# Designing an antibody Fv against a RelE/ParE family toxin

The target is a type II toxin-antitoxin system RelE/ParE family toxin, possibly one domain of it: MAKDPQVPRPTRKSEYTIVFASEGARKGWQDLAATIRGPLADTWDFLIRTPTERTPTNYPLKGEELGIITRAGTRHVRWQHKPTARGDARIWFYVAGQTVFLEQVHTRHPNQTK

The starting Fv, with its heavy (H:) and light (L:) chains each numbered sequentially: VH: EVQLLESGGGLVQPGGSLRLSCAASGFTFSDRYTSWVRQAPGKGLELVSDISNTVVDSATYYSDSVKDRFTISRDDSKNTLYLQMNSLRAEDTAVYYCTVEKHNALAYWGQGTLVTVSS VL: DIQLTQSPSSLSASVGDRVTITCRASQSVDILGKTLLHWYQQKPGKAPKLLIYRASSLQSGVPSRFSGSGSGTDFTLTISSLQPEDFATYYCQHYSFMDATFGGGTKVEIK

Modelled complex:
């Protein structure tokens, strides 16, 4: 045990749990934590409190192919979150019950060429 | 074969109301995202409103130019899309098209119905 | 909001010419590995018709002289050999998480 143990953060009953739903999400999240720590902390707070609130940076994707994700026979709304308004980072997720499932975390614009 | 047939256009005075309908056939209407797109005479294309399917609780979008005056709705039992237009203005004069999404594009279009708002 | 800027706004060309129209997006239109930029043709007095979806996929029934390319923010519609029936206005379009945005259009006139 550390010499000065950290006080555990209490949680509210209304808070969501965030989990990784893919290896890409885990890896991308680690990259964002290293590069945009502040905005990612704001993203965490947003996702645990109001993950399905529509804002200029948090919005459901449109269209049947992109707007809906199927897991274990259940269809869910796919959401996009931008941790920064002008940045290239994207978080794609869905919500089931009280859990936010991070499907993919993208750290760079896809058209980066070799 | 996909068919979209708009109706309900016409001549109306400023401040008036119209209800547009779009009868759809040839696909599973309840699965699709549907939209109204308008084109003023001699102008480009403008999304007016869209409505999702029931998985996304028939969520709606309105352009700023029509927000609070127009209401999009759908009746999946009748395969019909609606646009209720209230407080009409001269700048709402346009051909109104019903459209259906596929592959994230507006893949299917009706022939349009003309709305003219004039004194 | 994503803004789409088309160029040129109009052009005149002869039958048989190669025609290139560009569309630039203010932000990337790539989402989950898909490029959400589409091209439409509209002839006078008619409804728009989808030509190219997702930047480069040719819609069924569209002649192979039409092609699309690009990713991210810069896109091109090409007509390899212009035909008399190709005079029309061409629009690019992005159907995104917030709205659908159309470019201003490019009017193609046949000399």
């Amino acid at each position: 045990m550390a010499k000065d143990p950290q006080v555990p953060r209490p949680t509210r009953k209304s808070e969501y749990t965030i989990v990784f739903a893919s290896e890409g999400a885990r890896k991308g999240w680690q990259d964002l934590a290293a590069t945009i720590r502040g905005p990612l902390a704001d993203t965490w707070d947003f996702l645990i409190r109001t993950p399905t609130e529509r804002t200029p940076t948090n919005y459901p994707l449109k269209g049947e192919e992109l707007g809906i994700i199927t897991r274990a026979g259940t269809r869910h709304v796919r959401w996009q979150h931008k941790p920064t308004a002008r940045g290239d980072a994207r978080i794609w997720f869905y919500v089931a019950g009280q859990t936010v499932f991070l499907e993919q975390v993208h750290t760079r614009h896809p058209n980066q060429t070799k | 074969e996909v068919q979209l047939l708009e109706s309900g256009g016409g001549l109306v005075q400023p401040g008036g109301s119209l209800r547009l309908s779009c009868a759809a056939s040839g696909f599973t209407f309840s699965d699709r995202y549907t939209s109204w797109v308008r084109q003023a005479p001699g102008k480009g294309l403008e999304l007016v409103s869209d409505i999702s399917n029931t998985v996304v609780d028939s969520a709606t979008y309105y352009s700023d130019s029509v927000k609070d005056r127009f209401t999009i709705s759908r009746d999946d039992s009748k395969n019909t899309l609606y646009l209720q237009m209230n407080s009409l203005r001269a700048e709402d004069t346009a051909v109104y098209y019903c459209t259906v999404e596929k592959h994230n594009a507006l893949a299917y279009w009706g022939q349009g119905t003309l709305v003219t708002v004039s004194s | 909001d994503i803004q789409l800027t088309q160029s040129p706004s109009s052009l005149s060309a002869s039958v048989g010419d190669r025609v290139t129209i560009t569309c630039r997006a203010s932000q990337s239109v790539d989402i989950l590995g898909k490029t959400l930029l589409h091209w439409y043709q509209q002839k006078p007095g008619k409804a728009p018709k989808l030509l190219i979806y997702r930047a480069s996929s040719l819609q069924s029934g569209v002649p192979s002289r039409f092609s699309g390319s690009g990713s991210g923010t810069d896109f091109t519609l090409t007509i390899s050999s212009l035909q008399p029936e190709d005079f029309a206005t061409y629009y690019c379009q992005h159907y995104s998480f917030m709205d659908a945005t159309f470019g201003g259009g490019t009017k193609v006139e046949i000399k």

All structures and binding outcomes here are computed predictions, not measurements.

## 1. Position H:104

Mutating H:asparagine 104 to phenylalanine likely makes the Fv a much looser binder than the starting design. In CDR-H3, H:Asn104 hydrogen bonds to the backbone of target Lys62 and rests against target Leu66. Phenylalanine cannot form that bond and needs more room, either of which could explain the result. The variant has no reliable modelled pose, so its contacts are unknown. The starting design remains the running best.

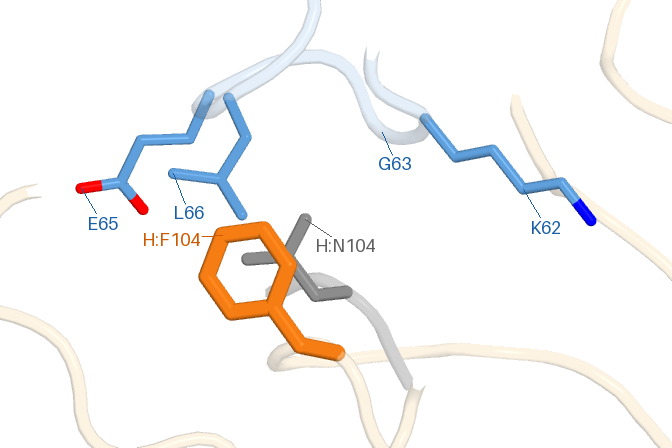
H:asparagine 104 to phenylalanine near target Lys62, Gly63, Glu65 and Leu66, with the old side chain gray, the new one orange and target residues blue. Throughout, dashed lines are the polar contacts of just the one model drawn; some don't hold up in repeat predictions, and the text doesn't count them.

## 2. Position L:27

Applied to this binder, L:glutamine 27 to arginine is predicted to be neutral for binding. L:Gln27, in CDR-L1, hydrogen bonds to target Lys82. Arginine instead forms a salt bridge with target Asp88 and hydrogen bonds to the backbone of Arg86 and Gly87, but it also brings a positive charge close to Lys82 and Arg90. Attraction and repulsion plausibly cancel, and the mutation is not kept.

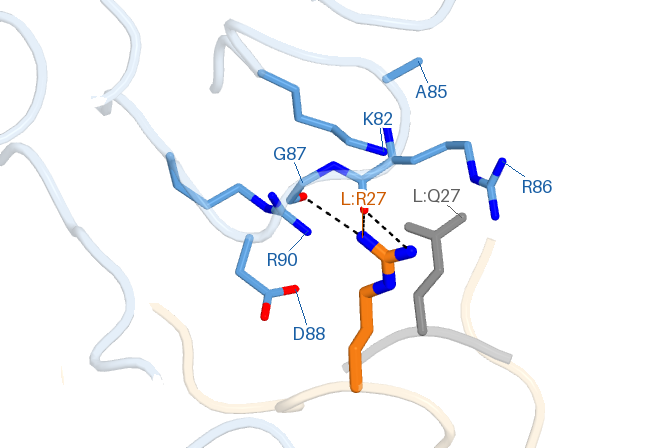
L:glutamine 27 to arginine, with target Lys82, Asp88 and Arg90 among the residues drawn.

## 3. Positions L:27 and L:28

This variant combines L:glutamine 27 to glutamate with L:serine 28 to threonine, and its predicted binding is on par with the running best. Glutamate replaces the hydrogen bond to target Lys82 with salt bridges to Lys82 and Arg90. Threonine settles against target His109, which serine only grazed.

The charges look well matched, but salt bridges near solvent often barely repay the cost of shedding water. With both charges tolerated, L:27 appears permissive. Neither mutation is kept.

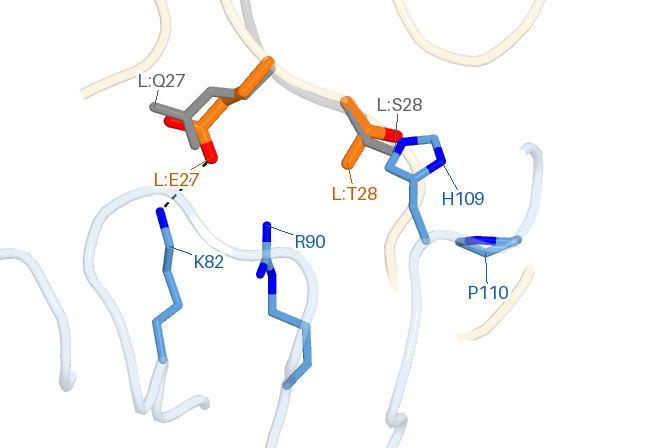
L:glutamine 27 to glutamate and L:serine 28 to threonine beside target Lys82, Arg90, His109 and Pro110.

## 4. Positions H:33 and H:55

If H:tyrosine 33 to phenylalanine and H:valine 55 to methionine are applied, binding is expected to go down. H:Tyr33, in CDR-H1, lies along target Lys62, Gly63 and Glu64. Phenylalanine lacks its hydroxyl and loses the Lys62 contact. In CDR-H2, methionine keeps valine's contacts with target Ile68 and Arg75 and adds His76.

The missing hydroxyl could matter beside this polar loop, or methionine's flexibility could be costly. The pair cannot separate those explanations, and both mutations are dropped.

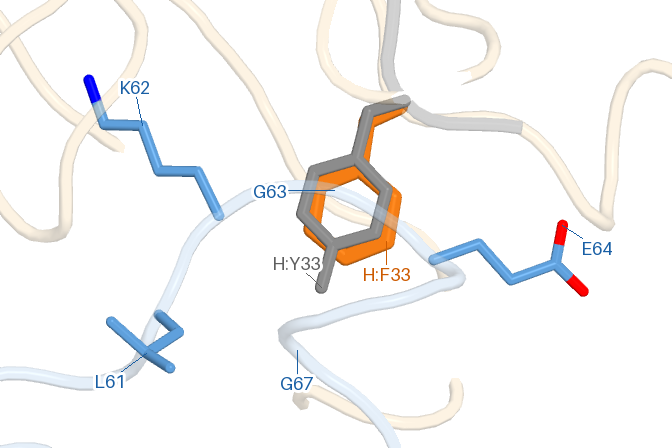
H:tyrosine 33 to phenylalanine beside target Leu61, Lys62, Gly63, Glu64 and Gly67.

## 5. Position L:95

As a result of L:tyrosine 95 to leucine, predicted affinity decreases. The CDR-L3 tyrosine sits against target Lys62, which leucine hardly reaches. L:Gln27 also loses its hydrogen bond to target Lys82, and L:Ile31 its contact with target Leu61. An aromatic face is a good partner for lysine's long chain and positive tip, and leucine probably cannot provide the same support. Tyrosine stays.

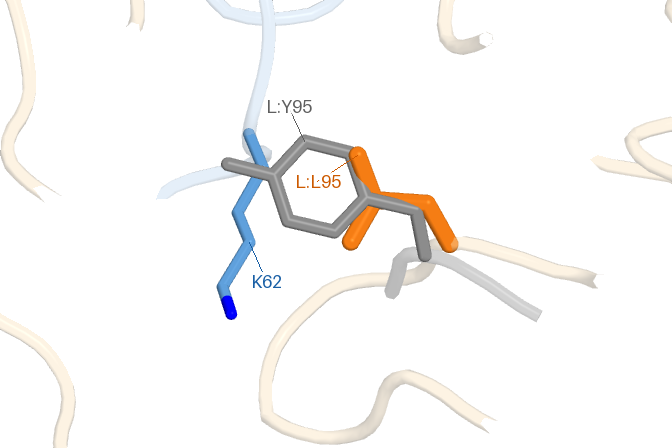
L:tyrosine 95 to leucine next to target Lys62.

## 6. Positions L:96 and L:98

With L:serine 96 to glycine and L:methionine 98 to lysine, the Fv is expected to bind more tightly. Both sit in CDR-L3. Serine only brushed target Lys62, whereas glycine makes a backbone-to-backbone hydrogen bond with it. L:Lys98 retains methionine's contacts with target Pro56 and Tyr59 and adds a hydrogen bond from its own backbone to Lys62.

Glycine may let the loop adopt a better shape, while lysine's hydrocarbon stem can stand in for methionine. Neither can be credited alone. Both carry forward in the new running best.

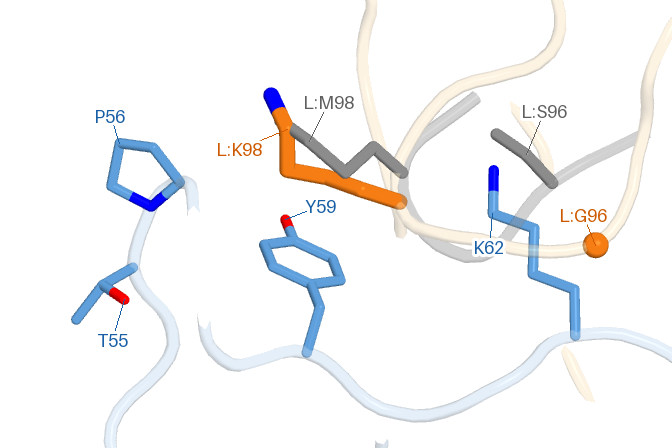
L:serine 96 to glycine and L:methionine 98 to lysine with target Thr55, Pro56, Tyr59 and Lys62.

## 7. Position L:97

Mutating L:phenylalanine 97 to serine likely makes the Fv a tighter binder than the running best. The CDR-L3 ring lay against target Tyr59, Leu61 and Gln80, while serine makes only glancing contact with Leu61, Lys62 and Gln80.

The surroundings change too. L:Asp99 gains a salt bridge with target Lys82, and L:Leu32 reaches target Glu103. Meanwhile, L:Lys34 and L:Leu36 leave target Leu66, and L:Lys98 loses its backbone hydrogen bond. Removing the bulky ring may let the light chain settle into a more favorable position. Serine joins the running best.

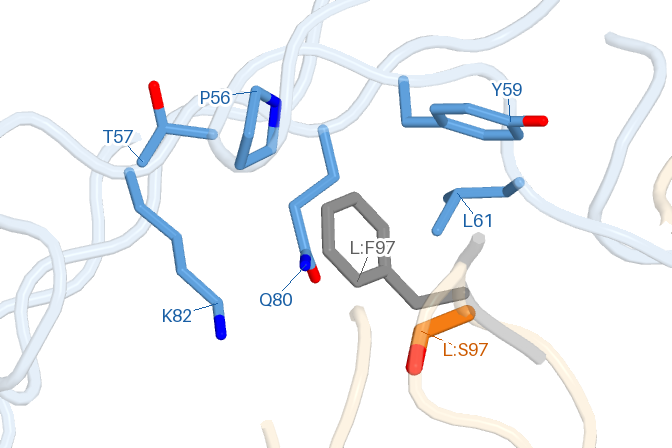
L:phenylalanine 97 to serine, with target Tyr59, Leu61, Gln80 and Lys82 among the residues drawn.

## 8. Position H:33

Here H:tyrosine 33 to threonine is predicted to be neutral for binding. Threonine gives up the ring's packing along target Lys62, Gly63 and Glu64, but hydrogen bonds to Glu64 through both its backbone and its side chain. H:Asp31 also no longer sits near the like charge of Glu64. These polar gains seem to compensate, so a ring is apparently not essential here. The running best keeps tyrosine.

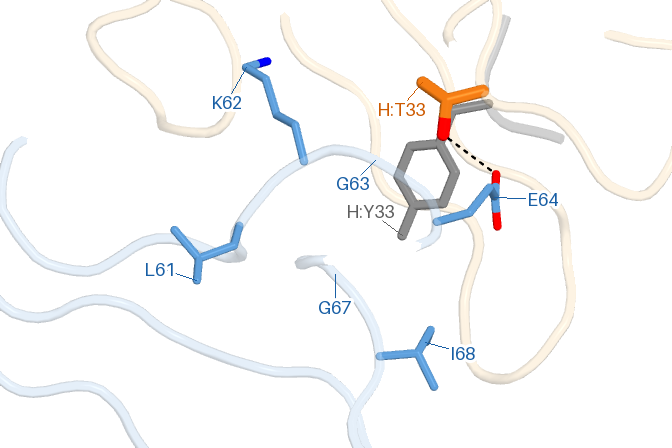
H:tyrosine 33 to threonine beside the target stretch from Leu61 to Glu64, plus Gly67 and Ile68.

## 9. Positions H:31 and L:31

The variant with H:aspartate 31 to histidine and L:isoleucine 31 to valine has weaker predicted binding than the running best. In CDR-H1, histidine removes a like-charge pairing with target Glu64 but scarcely contacts it. In CDR-L1, valine meets the same hydrophobic target residues as isoleucine: Leu61, Leu66 and Trp92.

Those local changes explain little, although valine may fill the patch less snugly. Further away, the L:Asp99 salt bridge to target Lys82 and a hydrogen bond from L:Gln27 to target Arg90 disappear. Either mutation could be responsible, and neither is kept.

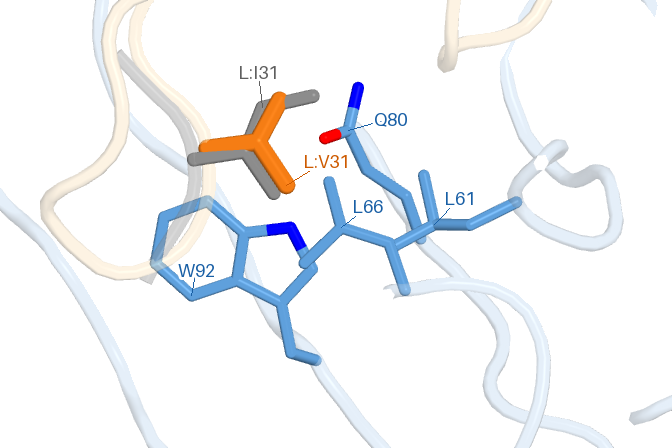
L:isoleucine 31 to valine against target Leu61, Leu66, Gln80 and Trp92.

## 10. Position L:99

If L:aspartate 99 to leucine is applied, predicted binding goes down sharply. This CDR-L3 aspartate pairs with target Lys82, whereas uncharged leucine merely skims target Lys62. Other contacts go as well: L:Gln27 with target Arg90, L:Leu32 with Glu103, and L:Lys98 with Pro56. The salt bridge may therefore help position the whole light chain. Aspartate stays.

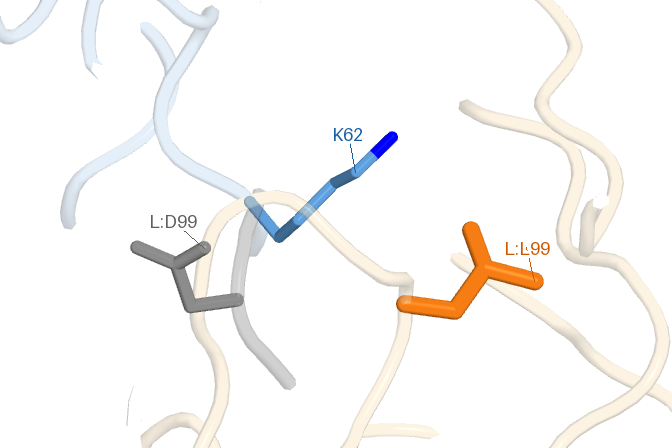
L:aspartate 99 to leucine near target Lys62, with the old binder laid onto the new pose.

## 11. Position H:53

As a result of H:asparagine 53 to phenylalanine, computed affinity decreases. The CDR-H2 asparagine is barely in contact with target Ile68, and the ring packs against both Ile68 and Arg75. However, H:Val55 loses target Arg75, H:Tyr33 loses its packing on Glu64, and framework H:Tyr61 loses Lys62. Despite some gains elsewhere, including a hydrogen bond from H:Tyr33 to the target Leu61 backbone, the ring seems to displace useful neighbors. It is not kept.

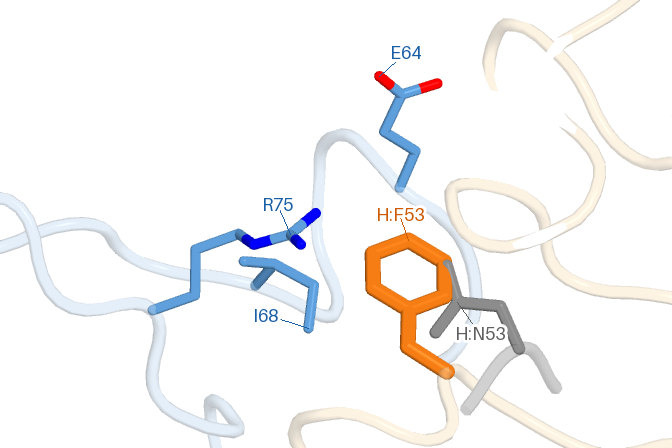
H:asparagine 53 to phenylalanine with target Glu64, Ile68 and Arg75.

## 12. Position L:99

With L:aspartate 99 to glycine, the Fv is expected to bind far less tightly. The salt bridge to target Lys82 again disappears, leaving only a faint contact with Lys62. L:Gln27 loses target Arg90 and H:Tyr61 loses target Lys62, and renewed light-chain packing on target Leu66 does not compensate.

Since leucine and glycine both fare badly, the likely cause is the missing carboxylate rather than the size of its replacement. The running best is unchanged.

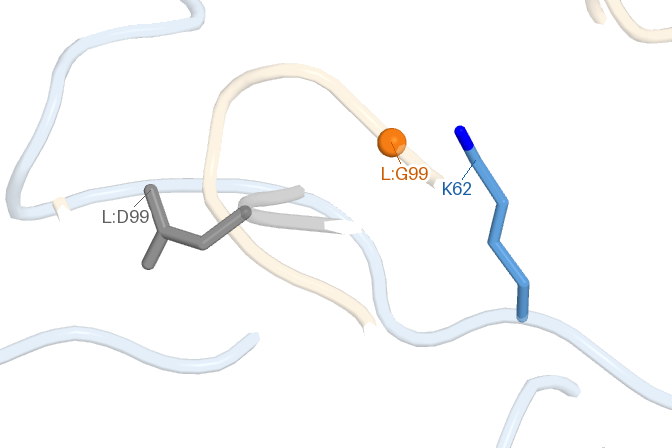
L:aspartate 99 to glycine near target Lys62, with the old binder laid onto the new pose.

## 13. Positions H:33 and L:32

Together, H:tyrosine 33 to arginine and L:leucine 32 to threonine likely make the Fv a much looser binder. Arginine keeps only tyrosine's contact with target Lys62, putting two positive charges close together. In CDR-L1, leucine lay against target Arg78, Trp92, Glu103 and Gln104. Threonine retains only Trp92 and meets His106 and Pro110.

The whole pose shifts, and H:Asp50 loses its salt bridge to target Lys62. Charge repulsion and reduced hydrophobic packing are both plausible causes. Both mutations are dropped.

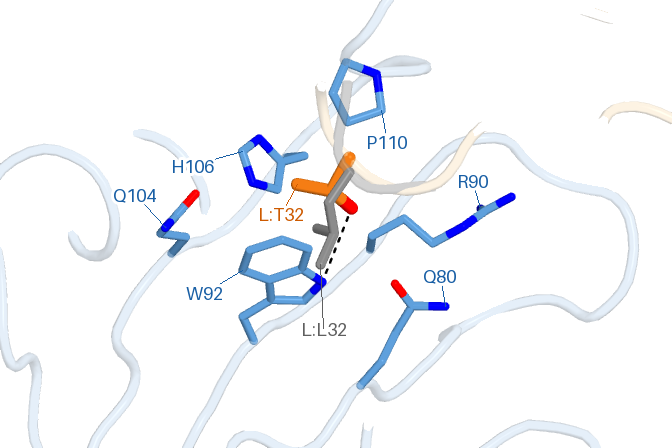
L:leucine 32 to threonine near target Trp92, Gln104, His106 and Pro110, with the old binder laid onto the new pose.

## 14. Positions H:33 and L:30

Applying H:tyrosine 33 to lysine with L:aspartate 30 to asparagine is predicted to be detrimental to binding. Lysine stays against target Gly63 and Glu64 and hydrogen bonds to the Gly63 backbone, but it loses Lys62 and forms no salt bridge with Glu64. H:His103 also loses its hydrogen bond to target Glu65. In CDR-L1, both aspartate and asparagine only graze target Trp92.

A positive charge at H:33 may suit this loop poorly, though neither the lysine nor the arginine appears alone. This pair is not kept.

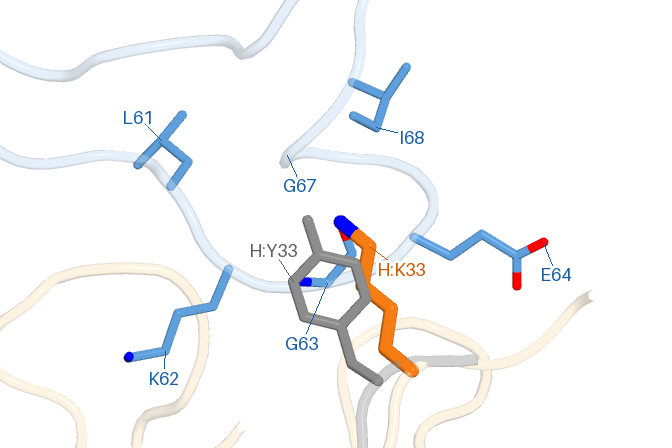
H:tyrosine 33 to lysine beside target Leu61, Lys62, Gly63, Glu64, Gly67 and Ile68.

## The best design and what the target favors

The best design is variant 7, carrying L:serine 96 to glycine, L:phenylalanine 97 to serine and L:methionine 98 to lysine. Its interface is confidently modelled, and its predicted binding is far stronger than that of the starting Fv.

Its sequence is: VH: EVQLLESGGGLVQPGGSLRLSCAASGFTFSDRYTSWVRQAPGKGLELVSDISNTVVDSATYYSDSVKDRFTISRDDSKNTLYLQMNSLRAEDTAVYYCTVEKHNALAYWGQGTLVTVSS VL: DIQLTQSPSSLSASVGDRVTITCRASQSVDILGKTLLHWYQQKPGKAPKLLIYRASSLQSGVPSRFSGSGSGTDFTLTISSLQPEDFATYYCQHYGSKDATFGGGTKVEIK

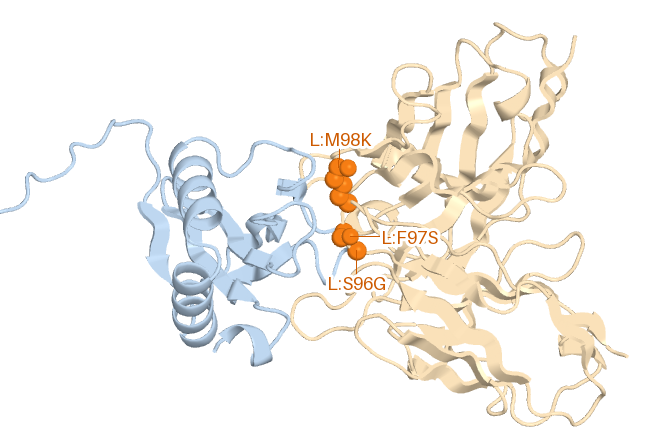
The final complex, with the target pale blue, the binder pale orange and side chains that differ from the start as orange spheres.

The predictions favor a binder that surrounds target Lys62, with an acid at H:50, an aromatic ring at L:95, and backbone hydrogen bonding to the target from H:Asn104 and L:Gly96. H:33 appears to suit tyrosine or threonine, both uncharged and hydroxyl-bearing. H:Arg32, H:His103 and L:Arg54 complement target Glu64 and Glu65, although none was varied.

On the light chain, the predictions favor small residues at L:96 and L:97, a long side chain at L:98 over target Pro56 and Tyr59, and especially aspartate at L:99 for target Lys82. Hydrophobic L:Ile31 and L:Leu32 cover the patch around target Trp92, and variants that shrink them fare worse, though always alongside another mutation. L:27 tolerates either charge without benefit.

The predictions argue against removing the L:99 carboxylate, placing phenylalanine at H:53, H:104 or L:97, and, less certainly, putting a positive charge at H:33.